The target was a LytTR family DNA-binding domain-containing protein from Bacillota, possibly a single domain of it. Its site combined greasy side chains on strands and a short helix with lysine-rich loops, and the binder was a 91-residue helical minibinder.

Target sequence: MINFDDIVMFEKNSRAVNLYTKDHDIIKFYENFDDLDSRIPPNFFKTYKSYIVNLKLIHKVIPTSKSSLEIKFINFQESATLSK

Starting binder: MSYLKKQYLEPLAAIAFTYPEFGEAFKSEEAYEIIKDLIERADNDEKITEEEVDEKLEKLEKLKEENKDDEDIVDDIEFAKNVVKQIKKEI

Here is the predicted structure of the unmutated complex.
């Protein structure tokens, strides 16, 4: 069982969800993103389409173009990318 | 009491408003004004009620239906709904 405080983000990749942990584990499972969002703690925020991010672990948000941004996390190499 | 708990406000605002730095964030001006109003009022410790948040969610649903043929506008409205829902979680 994974503690929610250890989860950095969920990434939707086609039908799969990739769960990223602080310890750099990637756990793959299959769930509809809206169903997932309905059952996780309130510190998780569903972005546009592809990411649910742990608001507690956000380090900074960086614009990368007129229509995209990058969410960087505390002590973590991977980021969430939001594109319009 | 209907004051927003502020523990996630800063990262939420950063996500919601980073696009305006480049001047082209939202195709739906009405959806943008809704999230701007709530976030700015929360930042200023202004009262936010669950009733007005629910009314704004209903307004966003109506806007989505009215604009359902414009995918860029629908995406902006869905994003705005997610921001408002996050604010509701924190009341």
């Amino acid at each position: 069982m994974i503690n929610f405080d250890d989860i950095v983000m969920f990434e939707k990749n086609s039908r799969a969800v990739n769960l990223y942990t602080k310890d750099h584990d990637i756990i793959k499972f299959y769930e509809n993103f809206d169903d997932l969002d309905s059952r996780i703690p309130p510190n998780f925020f569903k972005t546009y389409k592809s990411y649910i991010v742990n608001l507690k672990l956000i380090h900074k948000v960086i614009p990368t173009s007129k229509s995209s941004l990058e969410i960087k996390f505390i002590n973590f190499q991977e980021s969430a990318t939001l594109s319009k | 009491m209907s004051y927003l708990k502020k523990q996630y406000l800063e990262p939420l605002a950063a996500i919601a408003f980073t696009y305006p730095e480049f001047g082209e964030a939202f195709k739906s001006e009405e959806a943008y004004e809704i999230i701007k109003d709530l976030i700015e009022r929360a930042d200023n410790d202004e009262k936010i009620t669950e009733e007005e948040v629910d009314e704004k969610l209903e307004k966003l649903e109506k806007l989505k239906e009215e604009n359902k043929d414009d995918e860029d506008i629908v995406d902006d409205i869905e994003f705005a709904k997610n921001v408002v829902k996050q604010i509701k979680k924190e009341i």

Every structure and binding outcome here was computed, and none was measured. At the start, the binder's first helix lay along the target's Phe45, Leu55, Ile58, Val61, Leu69 and Ile71, and the following loop reached Pro63 and Lys84. Its fourth helix ran past the target's Pro42, Phe45, Tyr48, Lys49 and Lys84. Each step tested one or more binder swaps against the current lead, the best design up to that point.

Step 1 combined L12S, F79G and N82D, and the model suggested far lower affinity. The binder's Leu12, Phe79 and Asn82 had all rested against the target's Phe45, with Phe79 also touching Tyr48. The variant found no reliable placement. Stripping greasy cover from an aromatic ring is a plausible cause, but no single swap could be blamed.

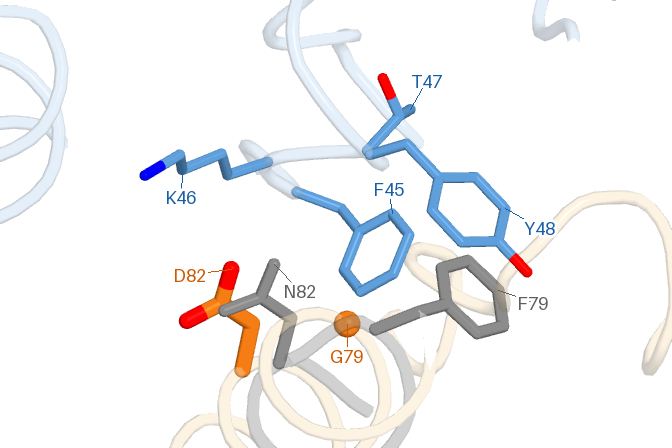
N82D and F79G, overlaid on the earlier pose near Phe45, Lys46, Thr47 and Tyr48, with old side chains gray, new ones orange and target residues blue. These views use one predicted model apiece and draw its polar contacts as dashes; the text goes by what most predictions agree on, which may be fewer bonds.

With K81L in step 2, predicted binding stayed about the same. Neither lysine nor leucine made lasting contact with the target from this spot on the fourth helix, so the lead stood.

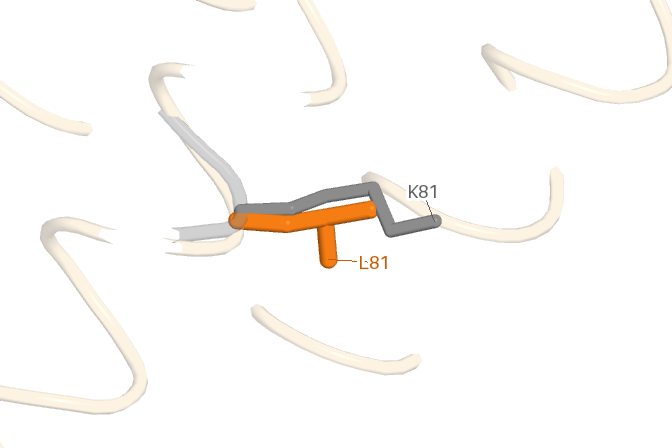
K81L, with no target residue close enough to draw.

Step 3 tried N82Y, which severely impaired predicted binding. The binder's Asn82 had touched the target's Phe45 and hydrogen-bonded to the backbone of Lys46 and Thr47. Tyrosine left the model without a dependable pose, perhaps because a bulky ring could not fit where a small amide had met the backbone.

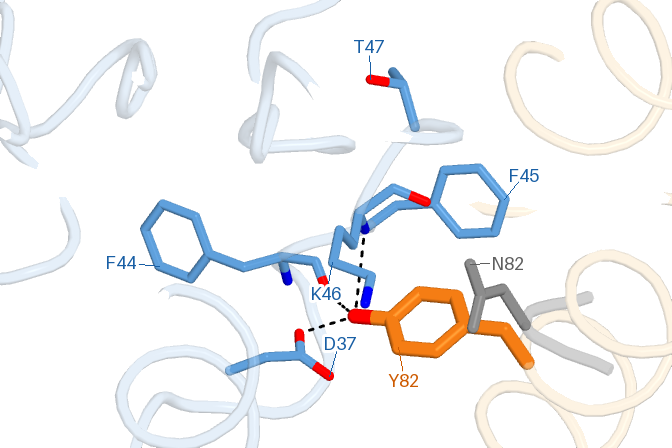
N82Y near the target's Asp37, Phe44, Phe45, Lys46 and Thr47.

A14K, in step 4, was predicted to be roughly neutral and was not kept. Lysine leaned on the target's Val61 just as alanine had, and its extra length and charge found no new partner.

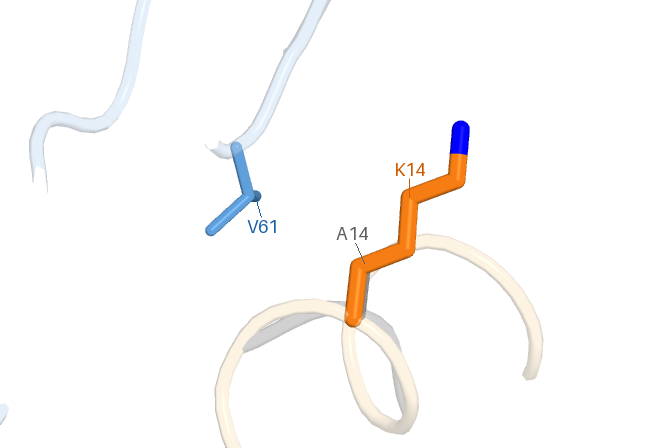
A14K beside the target's Val61.

Step 5 paired D76E with N82D, and modelled affinity fell sharply. The binder's Asp76 had hydrogen-bonded to the target's Tyr48 and formed a salt bridge with Lys84, but the variant could not be placed with confidence. Glutamate keeps the charge while changing the reach, and aspartate cannot donate hydrogen bonds as asparagine does. Either could have mattered.

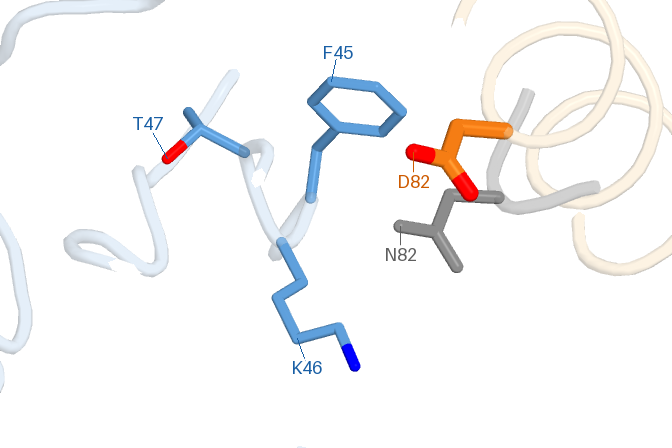
N82D beside the target's Phe45, Lys46 and Thr47.

With F22L, G23P and K89N in step 6, the binder was predicted to bind better, and all three entered the lead. In the binder's loop, Leu22 kept phenylalanine's contact with the target's Pro63 and added Ser67 and Ser68, while Pro23 met Lys66, which glycine had not steadily reached. Asn89 touched Pro42 as lysine had. Elsewhere, the binder's Tyr19 shifted toward the target's Leu82, Asp72 gained a backbone hydrogen bond with Lys84, and Phe79 left Phe45. Proline restricts backbone motion and may have steadied the loop, though the gain belonged to the group.

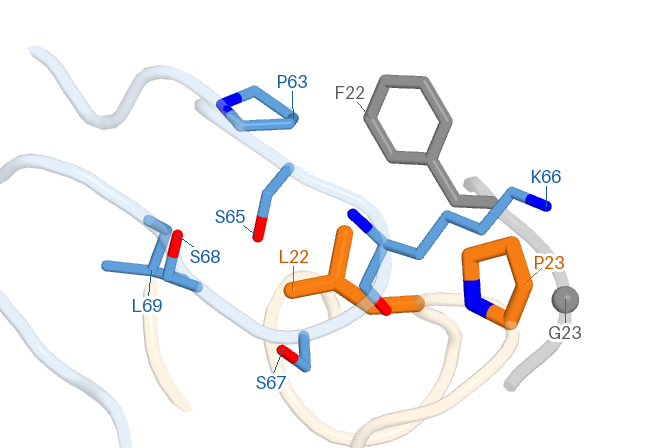
F22L and G23P along the target's Pro63 and Ser65 through Leu69.

Step 7 introduced Y8L and E90L, which improved predicted binding and were both carried forward. In the lead, the binder's Tyr8 had touched the target's Asn43 and Lys56. Leucine kept these and also reached Leu55, a natural hydrophobic partner, while the binder's Asp75 gained a hydrogen bond to Tyr48. Position 90 made no steady contact before or after, but its contribution was not tested separately.

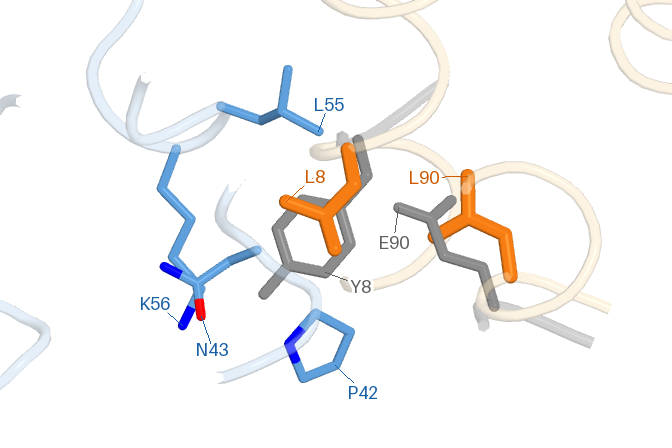
Y8L and E90L with the target's Pro42, Asn43, Leu55 and Lys56.

L12A, E24D and F79W, in step 8, were predicted to be strongly detrimental. Ala12 still touched the target's Phe45, and now Leu55, but with a much smaller side chain. Asp24 lost the salt bridge that glutamate had made with the target's Lys66. Trp79 kept phenylalanine's contact with Leu82, added Tyr48 and hydrogen-bonded to the Thr47 backbone, while the binder's Asp75 lost Tyr48 and Asp72 lost Lys84. The larger ring may have displaced useful neighbors, so new contacts alone were a poor guide.

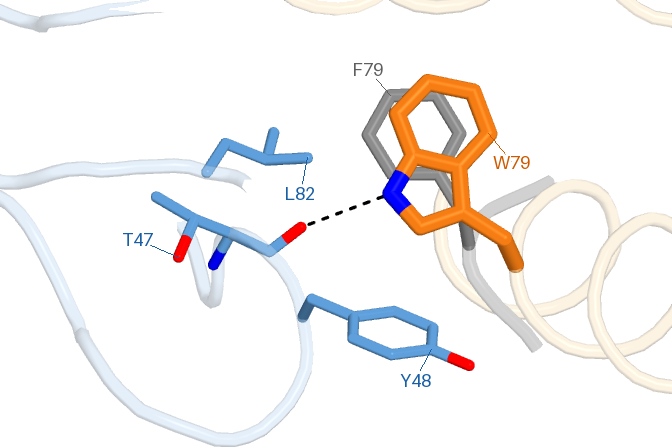
F79W among the target's Thr47, Tyr48 and Leu82.

Step 9 restored three starting residues through L8Y, L22F and P23G, and the model suggested lower affinity. Phe22 lost the target's Ser67 and Ser68, Gly23 only grazed Lys66, and the hydrogen bonds gained by the binder's Asp72 and Asp75 disappeared. Tyr8 reached the same residues as leucine, Leu55 included. The contacts thus pointed toward the loop, without isolating it.

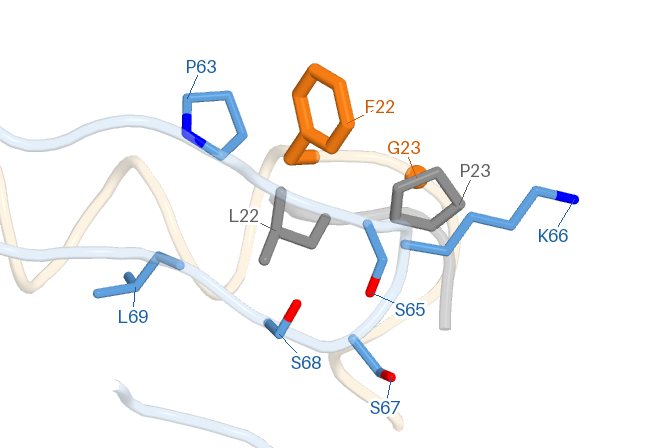
L22F and P23G along the target's Pro63 and Ser65 through Leu69.

With N89K alone in step 10, predicted binding improved, and the swap joined the lead. The restored lysine still rested on the target's Pro42 and now formed a salt bridge with Asp37, which short, neutral asparagine could not do. That pairing plausibly outweighed the loosening of the binder's Asn82 from Phe45 and Lys46, and of Gln86 from Leu55. The winning group in step 6 had apparently carried an unhelpful swap.

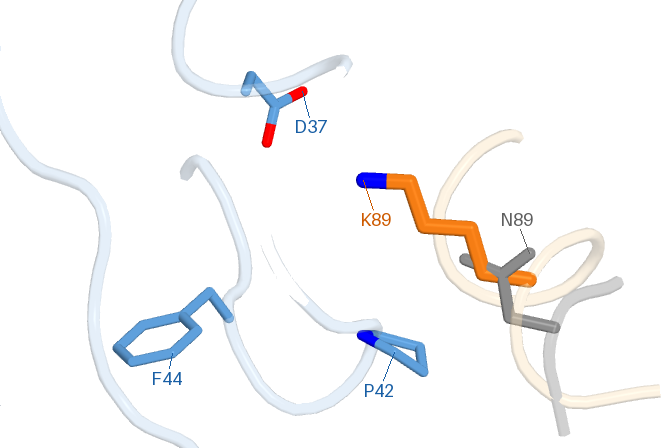
N89K near the target's Asp37, Pro42 and Phe44.

Step 11 tried E24S and D43S, which hardly moved predicted binding and were set aside. Ser24 gave up the salt bridge to the target's Lys66 but kept the packing and the backbone-to-backbone hydrogen bond. Position 43, on the binder's second helix, had no steady target contact either way. The salt bridge therefore looked dispensable, and its loss an unlikely explanation for step 8.

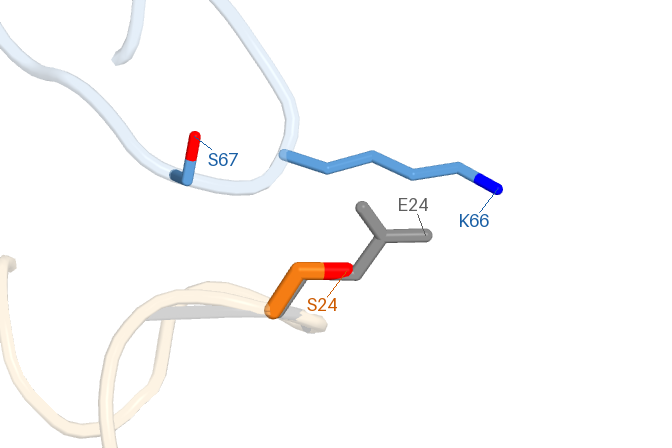
E24S beside the target's Lys66 and Ser67.

Y19F with N82D, in step 12, was predicted to be detrimental. Phe19 kept tyrosine's contacts with the target's Leu69 and Leu82 and added Ser83. The binder's Asn82 had by now only brushed the target, whereas Asp82 formed a salt bridge with Lys46. However, the binder's Asp75 lost its own bridge to Lys49, so one charge pair had come at the expense of another.

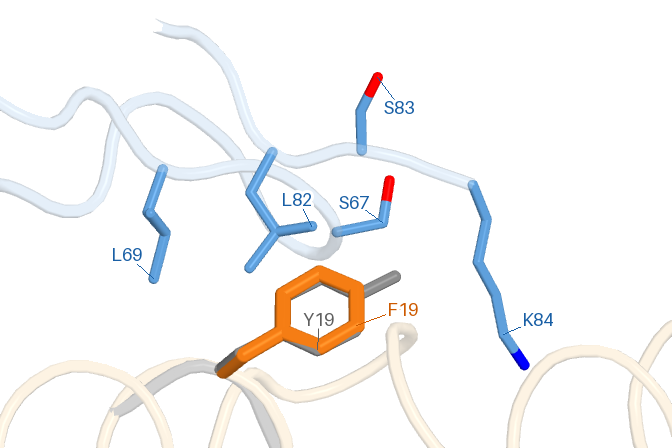
Y19F among the target's Ser67, Leu69, Leu82, Ser83 and Lys84.

Step 13 made L12Q and I15S, and modelled affinity dropped steeply. The binder's Leu12 had covered the target's Phe45 and Leu55, and Ile15 had covered Phe45 and Ile71. With both made polar, no convincing pose emerged, probably because this greasy patch offered few hydrogen bonds to repay burying polar groups.

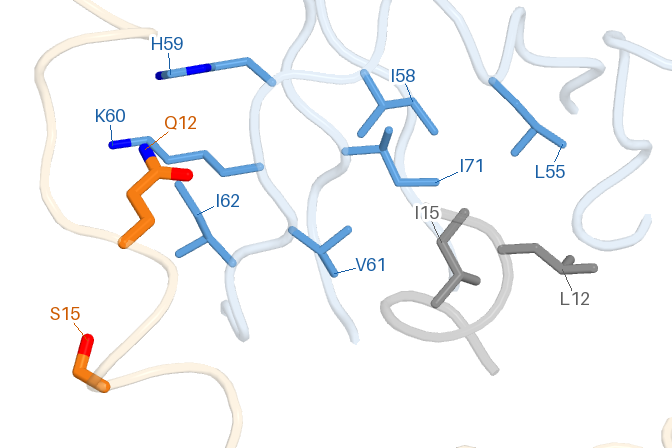
I15S and L12Q, overlaid on the earlier pose near the target's Leu55, Ile58, Val61 and Ile71.

With Y19F alone in step 14, predicted binding was about the same, and the lead stayed. The ring still lay on the target's Leu69 and Leu82 and also touched Ser83 and Lys84, so the hydroxyl seemed unnecessary. This implicated N82D in the loss at step 12, despite its new salt bridge.

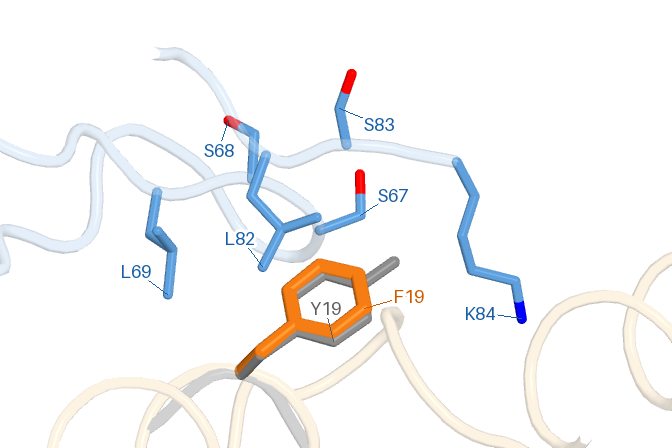
Y19F near the target's Ser67, Ser68, Leu69, Leu82, Ser83 and Lys84.

Step 15 tested D70N, which left predicted binding essentially unmoved and was not adopted. This binder loop position made no lasting target contact with or without its charge. The binder's Gln86 regained the target's Leu55, to no evident benefit.

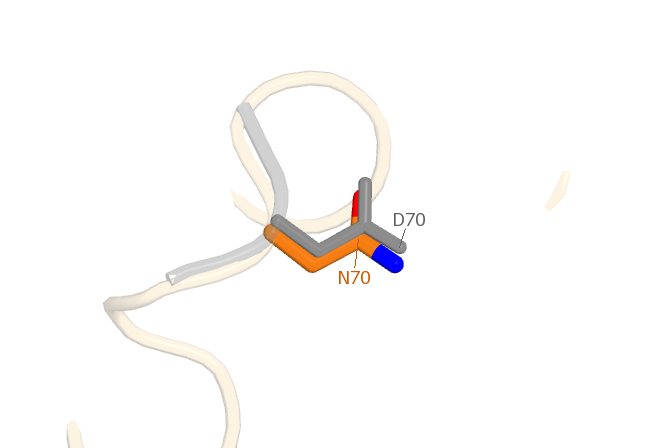
D70N, with no target residue near enough to show.

A14E, in step 16, was likely neutral for binding according to the model, so alanine remained. Glutamate rested on the target's Val61, which alanine now only skimmed, and the binder's Asn82 and Gln86 recovered contacts with Lys46 and Leu55. Position 14 had tolerated either charge, as an exposed edge position might.

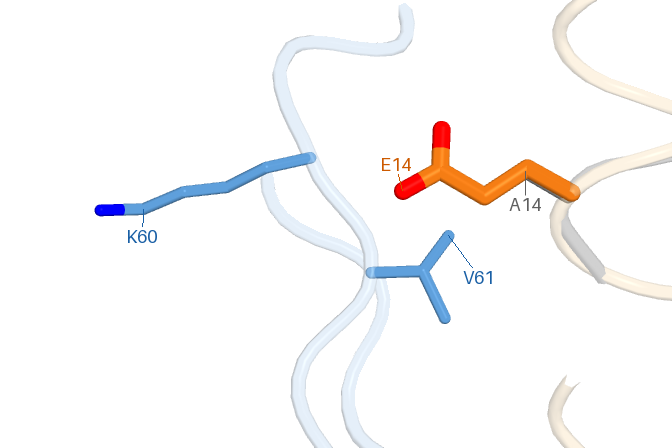
A14E beside the target's Lys60 and Val61.

Step 17 combined A14E and Y19F, and the model left affinity about where it was. Glu14 again met the target's Val61, and Phe19 met Leu69, Leu82 and Ser83. Two individually neutral swaps stayed neutral together.

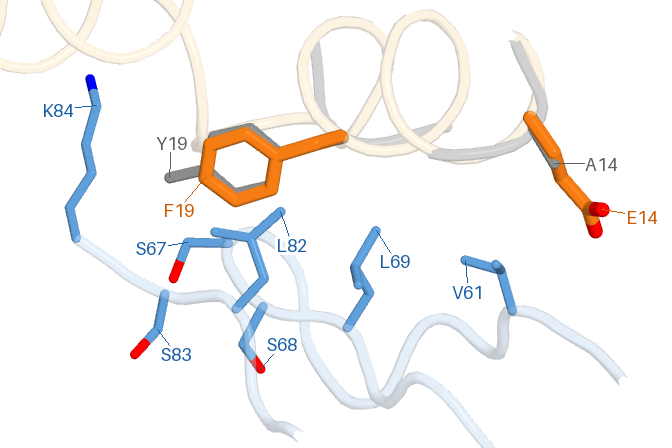
Y19F and A14E with the target's Val61, Leu69, Leu82 and neighboring residues.

The best design was the lead from step 10, carrying Y8L, F22L, G23P and E90L, with its original Lys89 restored. It was predicted to bind far better than the starting binder, through a confidently modelled interface.

Final binder: MSYLKKQLLEPLAAIAFTYPELPEAFKSEEAYEIIKDLIERADNDEKITEEEVDEKLEKLEKLKEENKDDEDIVDDIEFAKNVVKQIKKLI

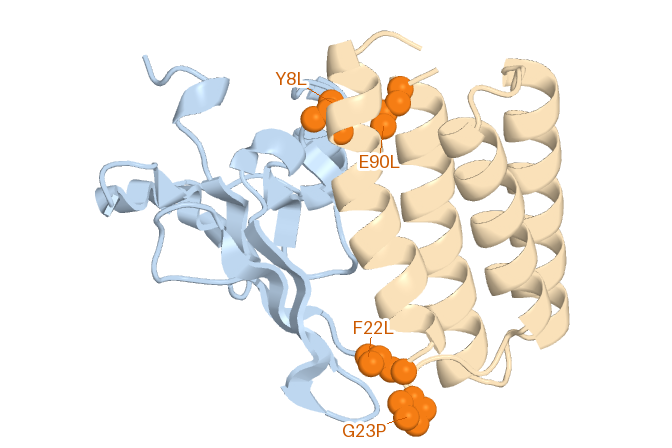
The final complex, with the target pale blue, the binder pale orange and side chains changed from the start as orange spheres.

Overall, the predictions favored a hydrophobic first helix: binder Leu12 and Ile15 over the target's Phe45, Leu55 and Ile71, Leu8 near Leu55, and either tyrosine or phenylalanine at 19 against Leu69 and Leu82. They favored Leu22 and Pro23 along the target's loop at Lys66 to Ser68, although these were only tested in groups. On the fourth helix, the preferred design kept Asp75 and Asp76 facing the target's Lys49 and Lys84, Phe79 on Leu82, a small neutral amide at 82, and lysine at 89 reaching Asp37. Binder positions 14, 43, 70 and 81 tolerated the swaps tried, as did 24 with serine. The predictions argued against tyrosine or aspartate at 82, and against combinations that shrank the side chains at 12, 15 or 79, made them polar, or put tryptophan at 79.